The site on this C39 family peptidase from the Patescibacteria group mixes acidic loops with aromatic side chains and backbone groups available for hydrogen bonding. A 64-residue minibinder must compete with water for the polar groups while fitting against the nonpolar surfaces between them. All structures and binding outcomes described here come from computation, and none has been measured.

Target sequence: MAIDLNPFRQSSGLCGPASLKILLDHYGRSFTEDELVAMCDATAERGTDHADMLKAVENIGGTPEAKDGATVDDLREAIRHGLPVVVGWYSTYSEPGDHFSVVYDIDEDTISLMDPERDEGSVTMPIEEFKKAWYDFDGPEDVRVDRWMMTVPAFATTNL

Starting binder sequence: MPERREMTLEEALRWARERGFERLARRIDRLMRMLGPEEVVVEVEDDRLVGYRDANGRGVVRSR

Folding the sequences together gives this model.
Amino acid sequence: MAIDLNPFRQSSGLCGPASLKILLDHYGRSFTEDELVAMCDATAERGTDHADMLKAVENIGGTPEAKDGATVDDLREAIRHGLPVVVGWYSTYSEPGDHFSVVYDIDEDTISLMDPERDEGSVTMPIEEFKKAWYDFDGPEDVRVDRWMMTVPAFATTNL
Amino acid sequence: MPERREMTLEEALRWARERGFERLARRIDRLMRMLGPEEVVVEVEDDRLVGYRDANGRGVVRSR
């Protein structure tokens, strides 16, 4: 049931592009961090907006699906269908702050995230701990968003 | 039990700097430039920023 993701270690403040790289490498769509920073219009100081993550995926032919107010069952469904999940959360596993990571496994009690801010590559924690941290701040007004997730269930093809 | 506290943006900036939370300090500093130092109340629970509240209920950032 665990999805096999390749870890990637981010440059400082670039967890959005780095999490996107982890996700896209899974689909065989490899880009450099610098390319993804440009595609996401990201900066180390501002980070990456949720909308820009979706635009980056759309620009390379993917069909992203995102929601806020997601549930643990939404995560379980995505993982059961083999879909890695980008989540926005408030991490304390390194310097405290809002962060992006990619969920690759979830069981009855624990959730596992590929985390580009960690040298170890991933973090596993109790689901109840993750639920308390599953929020971030988005956009130029830093609006709080609860339980945001993004998957990419399909990449469009042009018969090329 | 988590300890929830409310601070002005200016107080929160000092709090973040004292603890070495550089990313959080930069975020709060940006919010201060955007919103003014006393127009919102920052809500902190333990070591986490959990939201913003309008100190007077007018046209400011909210957490939900």

Each candidate makes two replacements in the baseline, the best design up to that point.

## Candidate 1

L24E/R62K alters L24 in the binder's second helix, which grazes target Y90, E95 and P96, and loop residue R62, which has no persistent contact. In this variant, recognition of the target is predicted to be poorer. No reliable pose emerges, so new contacts are unknown. A carboxylate near these rings and acidic E95 may be unfavorable, although R62K could also contribute.

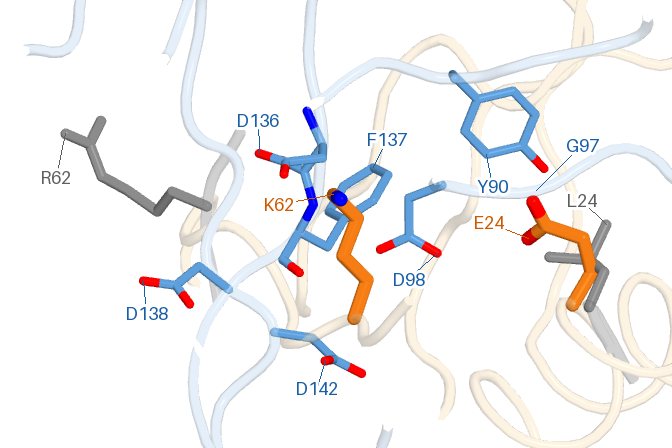
R62K and L24E are laid onto the earlier pose with target Y90, D98 and D142, with old side chains gray, new ones orange and target residues blue. Dashes in these pictures mark polar contacts in a single prediction; only those that persist from model to model count as bonds in the text.

## Candidate 2

E22R/R48N replaces helical E22, whose backbone hydrogen-bonds to target E95, and R48 in the third strand, which rests against target Y90 and T92. The model marks it as probably a worse binder, and its placement is uncertain. Asparagine may be too short to cover the surface that arginine does, but the charge reversal at position 22 is not excluded.

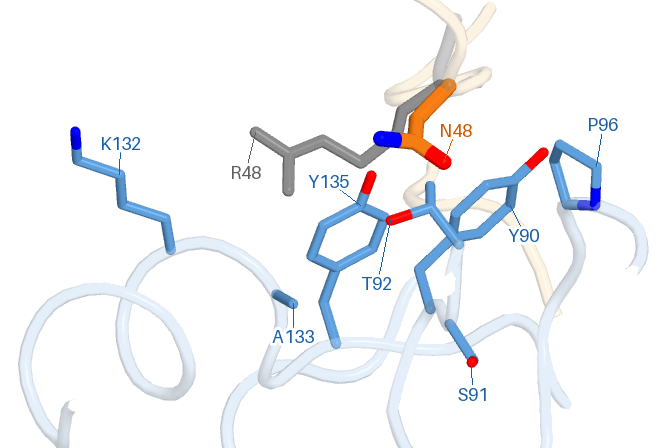
R48N is laid onto the earlier pose with target Y90 and T92.

## Candidate 3

F21M/R23T changes loop residue F21, which lies against target P96, and helical R23, which has packing and a backbone hydrogen bond with target E95 and a salt bridge with E117. Introduced into this binder, the pair is a predicted setback for binding. No dependable pose results. Losing the ring against proline could matter, as could placing a β-branched threonine in a helix.

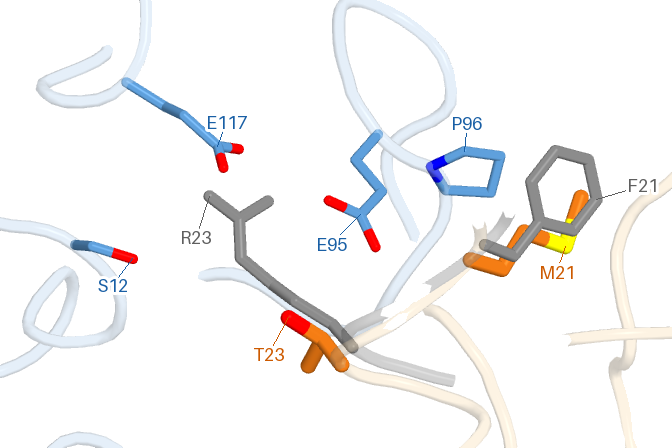
R23T and F21M are laid onto the earlier pose with target E95, P96 and E117.

## Candidate 4

M34E/S63A replaces M34, a second-helix residue touching target P140, and S63, a loop residue without a regular partner. Predicted recognition of the target is essentially intact, and the baseline is retained. E34 only brushes P140, while the A63 backbone hydrogen-bonds to target E141. The two changes may be minor or may offset each other.

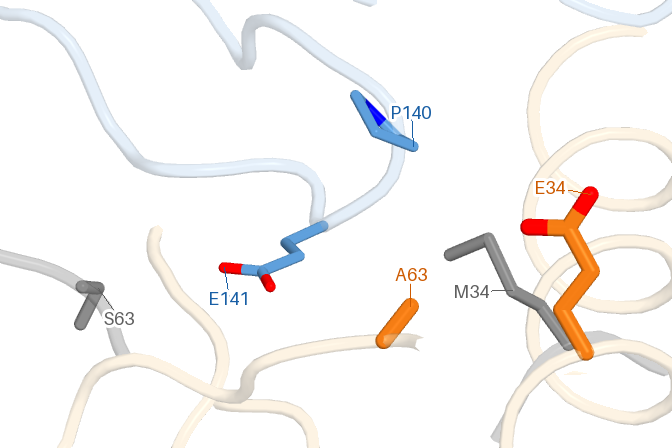
S63A and M34E are shown with target P140 and E141, with the old binder laid onto the new pose.

## Candidate 5

R23Y/L49A replaces the binder's partner for target E95 and E117, together with third-strand L49. This leucine packs against target Y90 and F137 and makes backbone hydrogen bonds to Y90 and Y135. The variant is rated a probably worse binder and cannot be placed with confidence. Alanine retains the backbone groups but would plausibly leave a gap beside the aromatic rings; the share due to R23Y is unresolved.

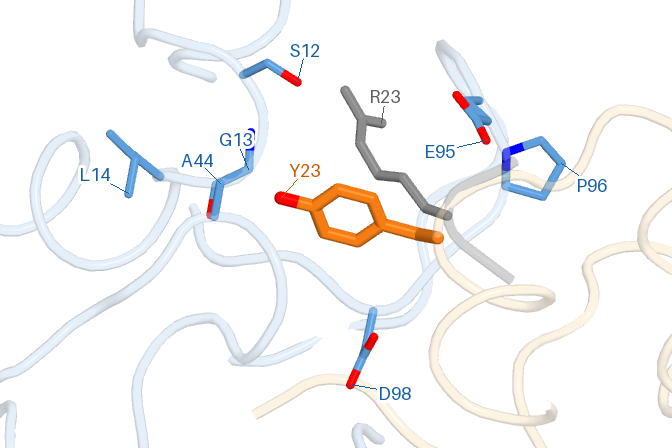
R23Y is laid onto the earlier pose with target E95, P96 and D98.

## Candidate 6

R23K/V50L changes the same arginine beside target E95 and E117, along with third-strand V50, whose backbone hydrogen-bonds to target R144. The pair is a large predicted improvement for binding and becomes the baseline.

K23 keeps the arginine's contacts and adds a hydrogen bond to the E95 backbone, while L50 keeps the bond to R144. Elsewhere, the backbone of binder D47 bonds to target Y90, binder V61 meets target R144, and binder R62 forms a salt bridge with target E141. These scattered gains suggest better seating of the whole binder, which cannot be credited to either replacement alone.

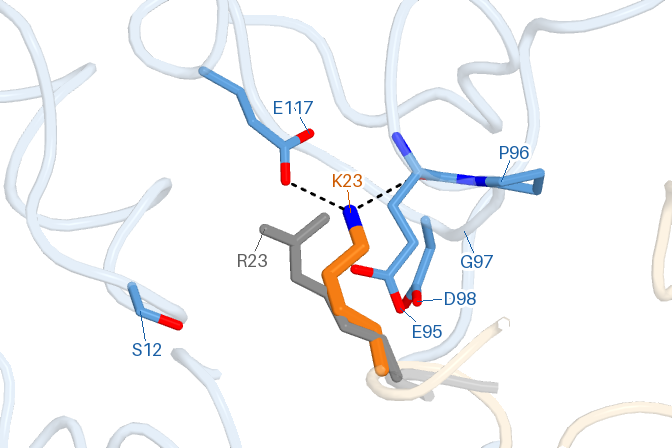
R23K is shown with target E95, G97 and E117.

## Candidate 7

R27I/R64E replaces two arginines. Helical R27 forms salt bridges with target D98 and D142 and hydrogen-bonds to the backbone of target R46. C-terminal R64 pairs with target D68 and D138, hydrogen-bonds to H50, packs against V145 and makes a backbone-to-backbone bond with R144.

In this variant, predicted recognition is much poorer. I27 only skims target D98, F137 and D142, and E64 pairs with target R147 instead. Binder Y52 also leaves target F137. The loss of positive charge at two acidic patches probably outweighs the new salt bridge.

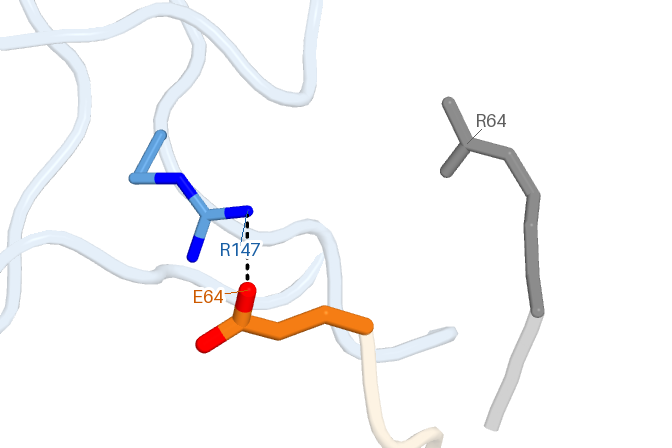
R64E is shown with target R147, with the old binder laid onto the new pose.

## Candidate 8

L31Y/R64Q changes helical L31, which rests on target E141, and R64, the partner of target D68 and D138. The model marks it as probably a much worse binder. Y31 contacts both E141 and D142, but Q64 hardly reaches D68, and binder R62 loses its salt bridge to E141. A neutral amide cannot form arginine's ion pairs, a likely cause, although the bulkier tyrosine may contribute.

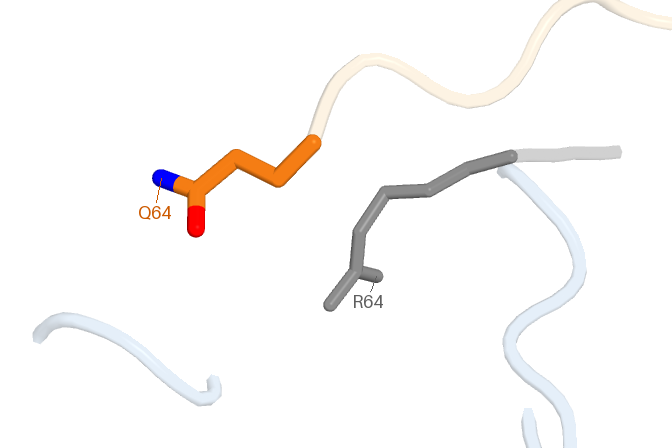
R64Q is shown with the old binder laid onto the new pose and no target residue near enough to draw.

## Candidate 9

R26F/R27E alters neighbors in the second helix: R26, in slight contact with target S12, and R27, paired with target D98 and D142. Introduced together, they are a large predicted setback, and no reliable pose is found. Glutamate facing these aspartates would turn attraction into repulsion, which seems a likelier explanation than the phenylalanine.

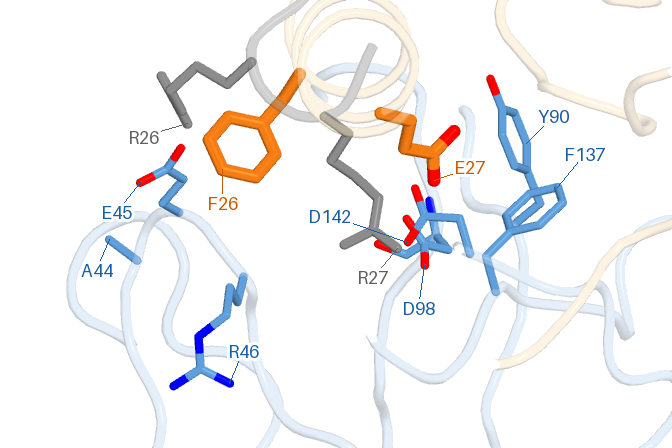
R27E and R26F are laid onto the earlier pose with target E45, D98 and D142.

## Candidate 10

L24W/M34E replaces L24, now packed against target Y90 and G97, and M34, which contacts target P140. Recognition is predicted to be much poorer. W24 packs against and hydrogen-bonds to Y90 but leaves G97, E34 grazes P140, and binder E22 lies close to like-charged target E95. Since M34E was tolerated in candidate 4, on the earlier baseline, an oversized indole is the stronger suspect.

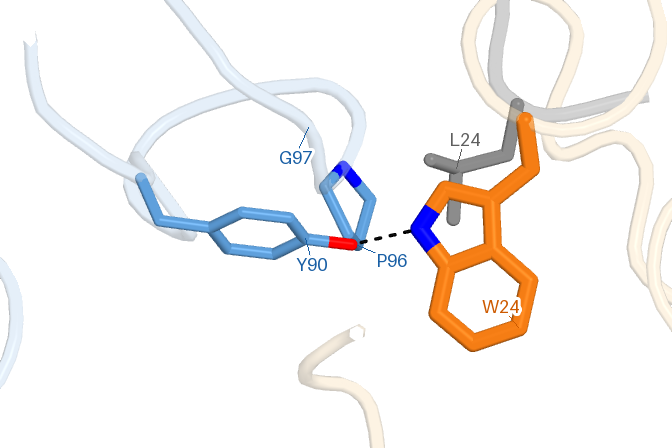
L24W is shown with target Y90, P96 and G97.

## Candidate 11

R26K/R64Q changes R26, marginally touching target S12, and R64, which engages target H50, D68, D138, R144 and V145. This is probably a much worse binder, according to the model. Neither new residue holds a stable contact, and binder S63 comes away from R144. R26K preserves charge at a peripheral position, so this result, with candidates 7 and 8, points to the terminal arginine as an anchor.

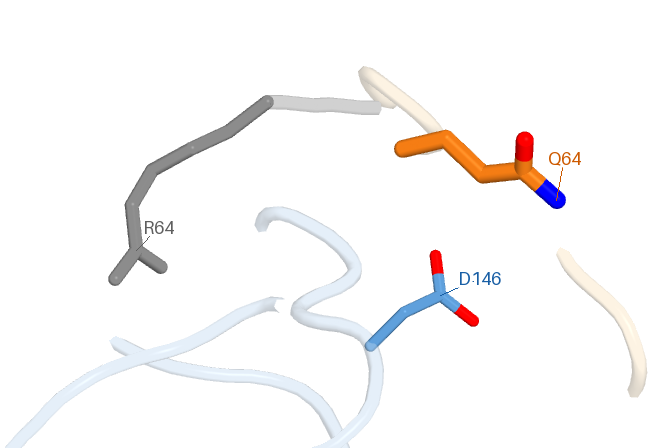
R64Q is shown with target D146, with the old binder laid onto the new pose.

## Candidate 12

L24M/R27M places methionine at L24, against target Y90 and G97, and at R27, between target D98 and D142. The pair is a large predicted setback for binding. M24 packs against Y90 and P96, and M27 against F137 and D142, but the salt bridges disappear. Hydrogen bonds from binder R30 to target P140 and from binder D47 to Y90 also go. Nonpolar contact apparently cannot substitute for charge at position 27, though L24M is not tested alone.

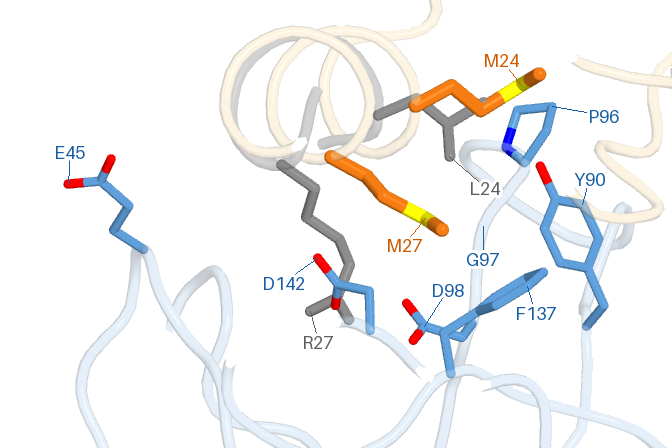
R27M and L24M are shown with target Y90, P96, D98, F137 and D142.

## Candidate 13

L24V/V61I shortens helical L24, beside target Y90 and G97, and lengthens loop residue V61, which rests on target R144. In this variant, predicted recognition is better, and it becomes the baseline.

V24 only lightly touches Y90, P96 and G97, while I61 stays on R144. Binder K23 now packs against target G97 and binder R27 against target D98, and binder Y52 hydrogen-bonds to target D142. A smaller residue may let the helix settle, or isoleucine may cover R144 better. The K23 and Y52 gains also occur in poorer candidates, so they are not a sufficient explanation.

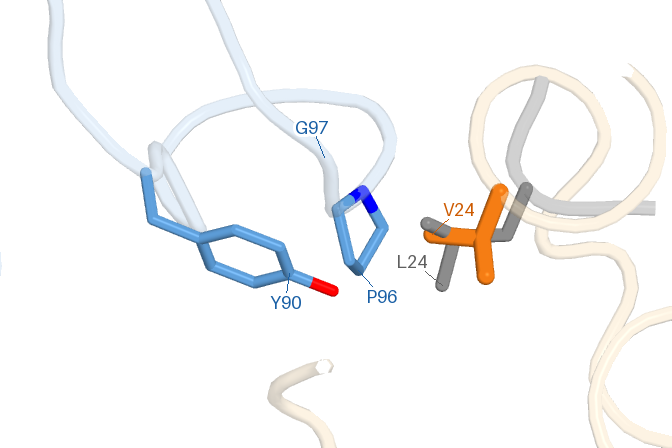
L24V is shown with target Y90, P96 and G97.

## Candidate 14

R48K/L49M alters the third strand, where R48 lies on target Y90 and L49 contacts target Y90, Y135 and F137. The model rates it as probably a much worse binder. K48 touches Y90 and T92, and M49 keeps leucine's contacts, yet the pose shifts. Binder L31 separates from target E141, and binder I61 and S63 from target R144. Side-chain shape on this strand may therefore position distant parts of the interface.

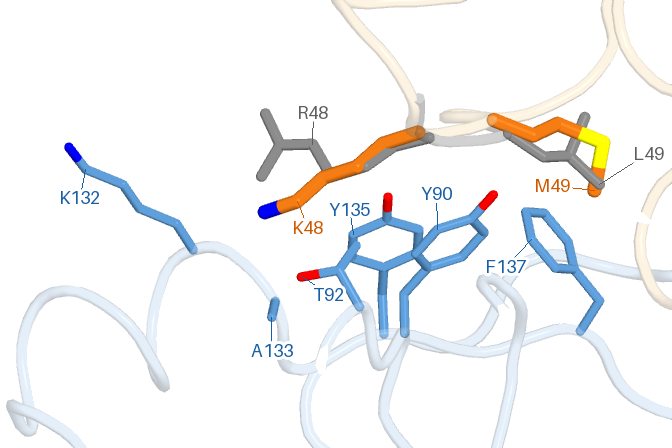
L49M and R48K are shown with target Y90, T92, Y135 and F137.

## Candidate 15

E22W/I28V changes two second-helix residues: E22, whose backbone bonds to target E95 despite their like charges, and I28, which has no lasting target contact. Together they are a large predicted setback. W22 keeps the backbone bond and packs against E95, while V28 remains out of contact. The contacts do not explain the decline; an effect on the binder's own fold is possible.

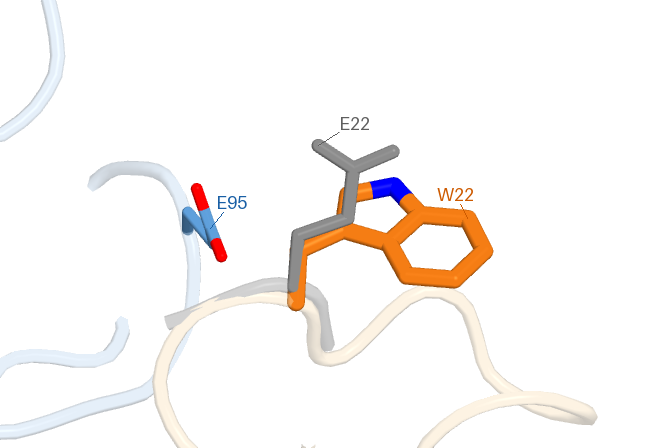
E22W is shown with target E95.

## Candidate 16

V60P/S63T modifies the C-terminal loop, where V60 has no regular partner and S63 lies against target R144. Predicted recognition is about unchanged, and the baseline stays. P60 finds no partner either, T63 brushes target V143 and R144, and binder Y52 loses its hydrogen bond to target D142. These positions, and that bond, appear to be of secondary importance.

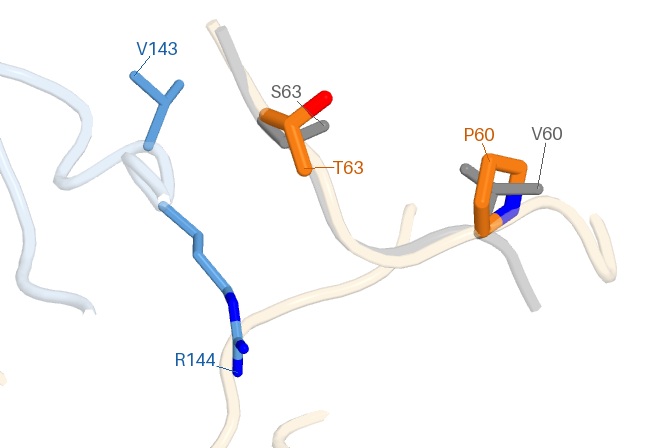
S63T and V60P are shown with target V143 and R144.

## Candidate 17

K23Y/R26M replaces K23, which engages target E95, G97 and E117, and R26, now resting on target E45. The model marks this as probably a neutral change, and it is not carried forward. Y23 retains only the backbone bond to E95, while M26 packs against target A44 and E45 and binder R30 also meets E45. The E117 salt bridge thus seems dispensable, or is offset by the new packing. Tolerance of tyrosine here shifts suspicion in candidate 5 toward L49A.

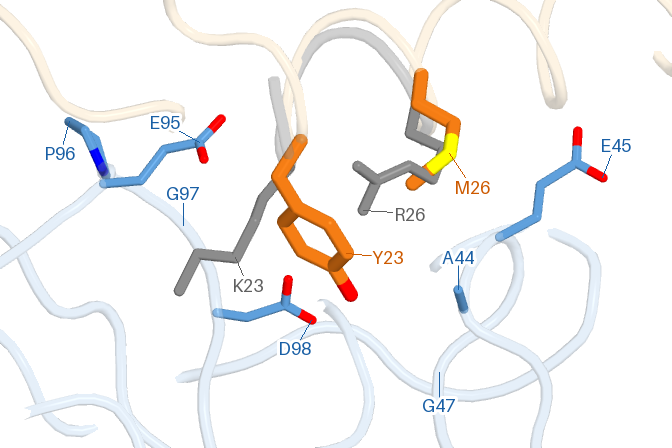
K23Y and R26M are shown with target A44, E45, E95 and G97.

## Candidate 18

L49A/L50I changes L49, packed against target Y90 and F137, and L50, whose backbone bonds to target R144. Introduced into this binder, the pair is a large predicted setback, with no trustworthy pose. As in candidate 5, removing leucine's bulk beside the aromatic rings is the likely cause, although L50I may add to it.

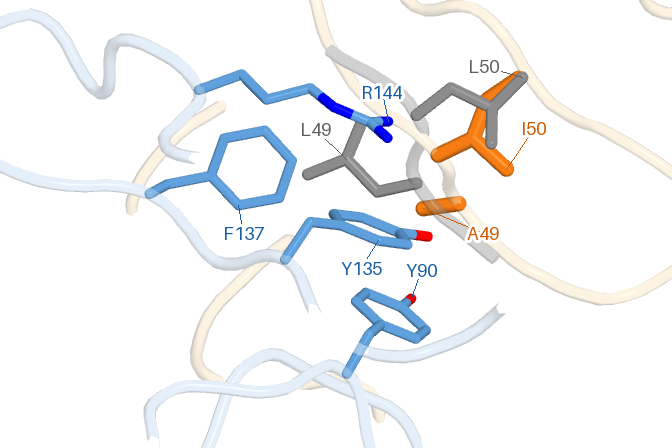
L49A and L50I are laid onto the earlier pose with target Y90, Y135, F137 and R144.

## Final design and requirements of the site

Candidate 13 is the best design overall, carrying R23K/L24V/V50L/V61I. It is predicted to bind much better than the starting design, and its interface is modelled with confidence.

Final binder sequence: MPERREMTLEEALRWARERGFEKVARRIDRLMRMLGPEEVVVEVEDDRLLGYRDANGRGVIRSR

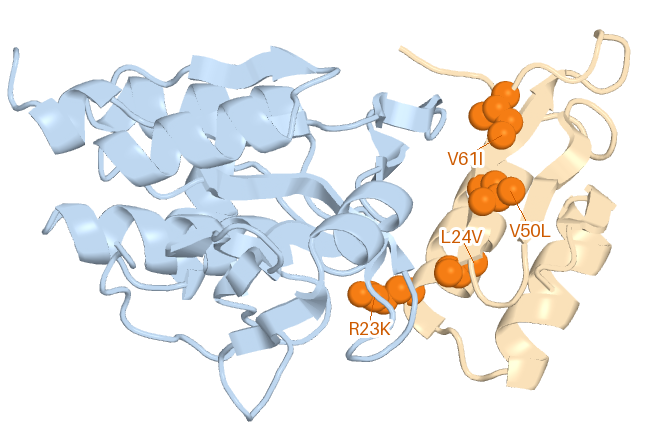
The final complex is shown with the target pale blue, the binder pale orange and side chains that differ from the start as orange spheres.

The predictions favor a binder that meets the target's acidic patches with long, positively charged side chains: R27 at target D98 and D142, and R64 at target D68 and D138. Binder R30, R33 and R62 add salt bridges to target D142, E45 and E141, respectively. Between the charged anchors, the favored strand places L49 against target Y90 and F137, flanked by R48 and L50, with backbone hydrogen bonds to target Y90, Y135 and R144.

Lysine at binder position 23, a small nonpolar residue at 24 and isoleucine at 61 accompany the best prediction, while positions 26, 34, 60 and 63 seem more permissive. The predictions disfavor neutral or acidic residues at 27 and 64, a bulky or acidic residue at 24, and shortening or reshaping the side chains at 48 and 49. Because every replacement is made as part of a pair, these preferences for single positions remain inferences.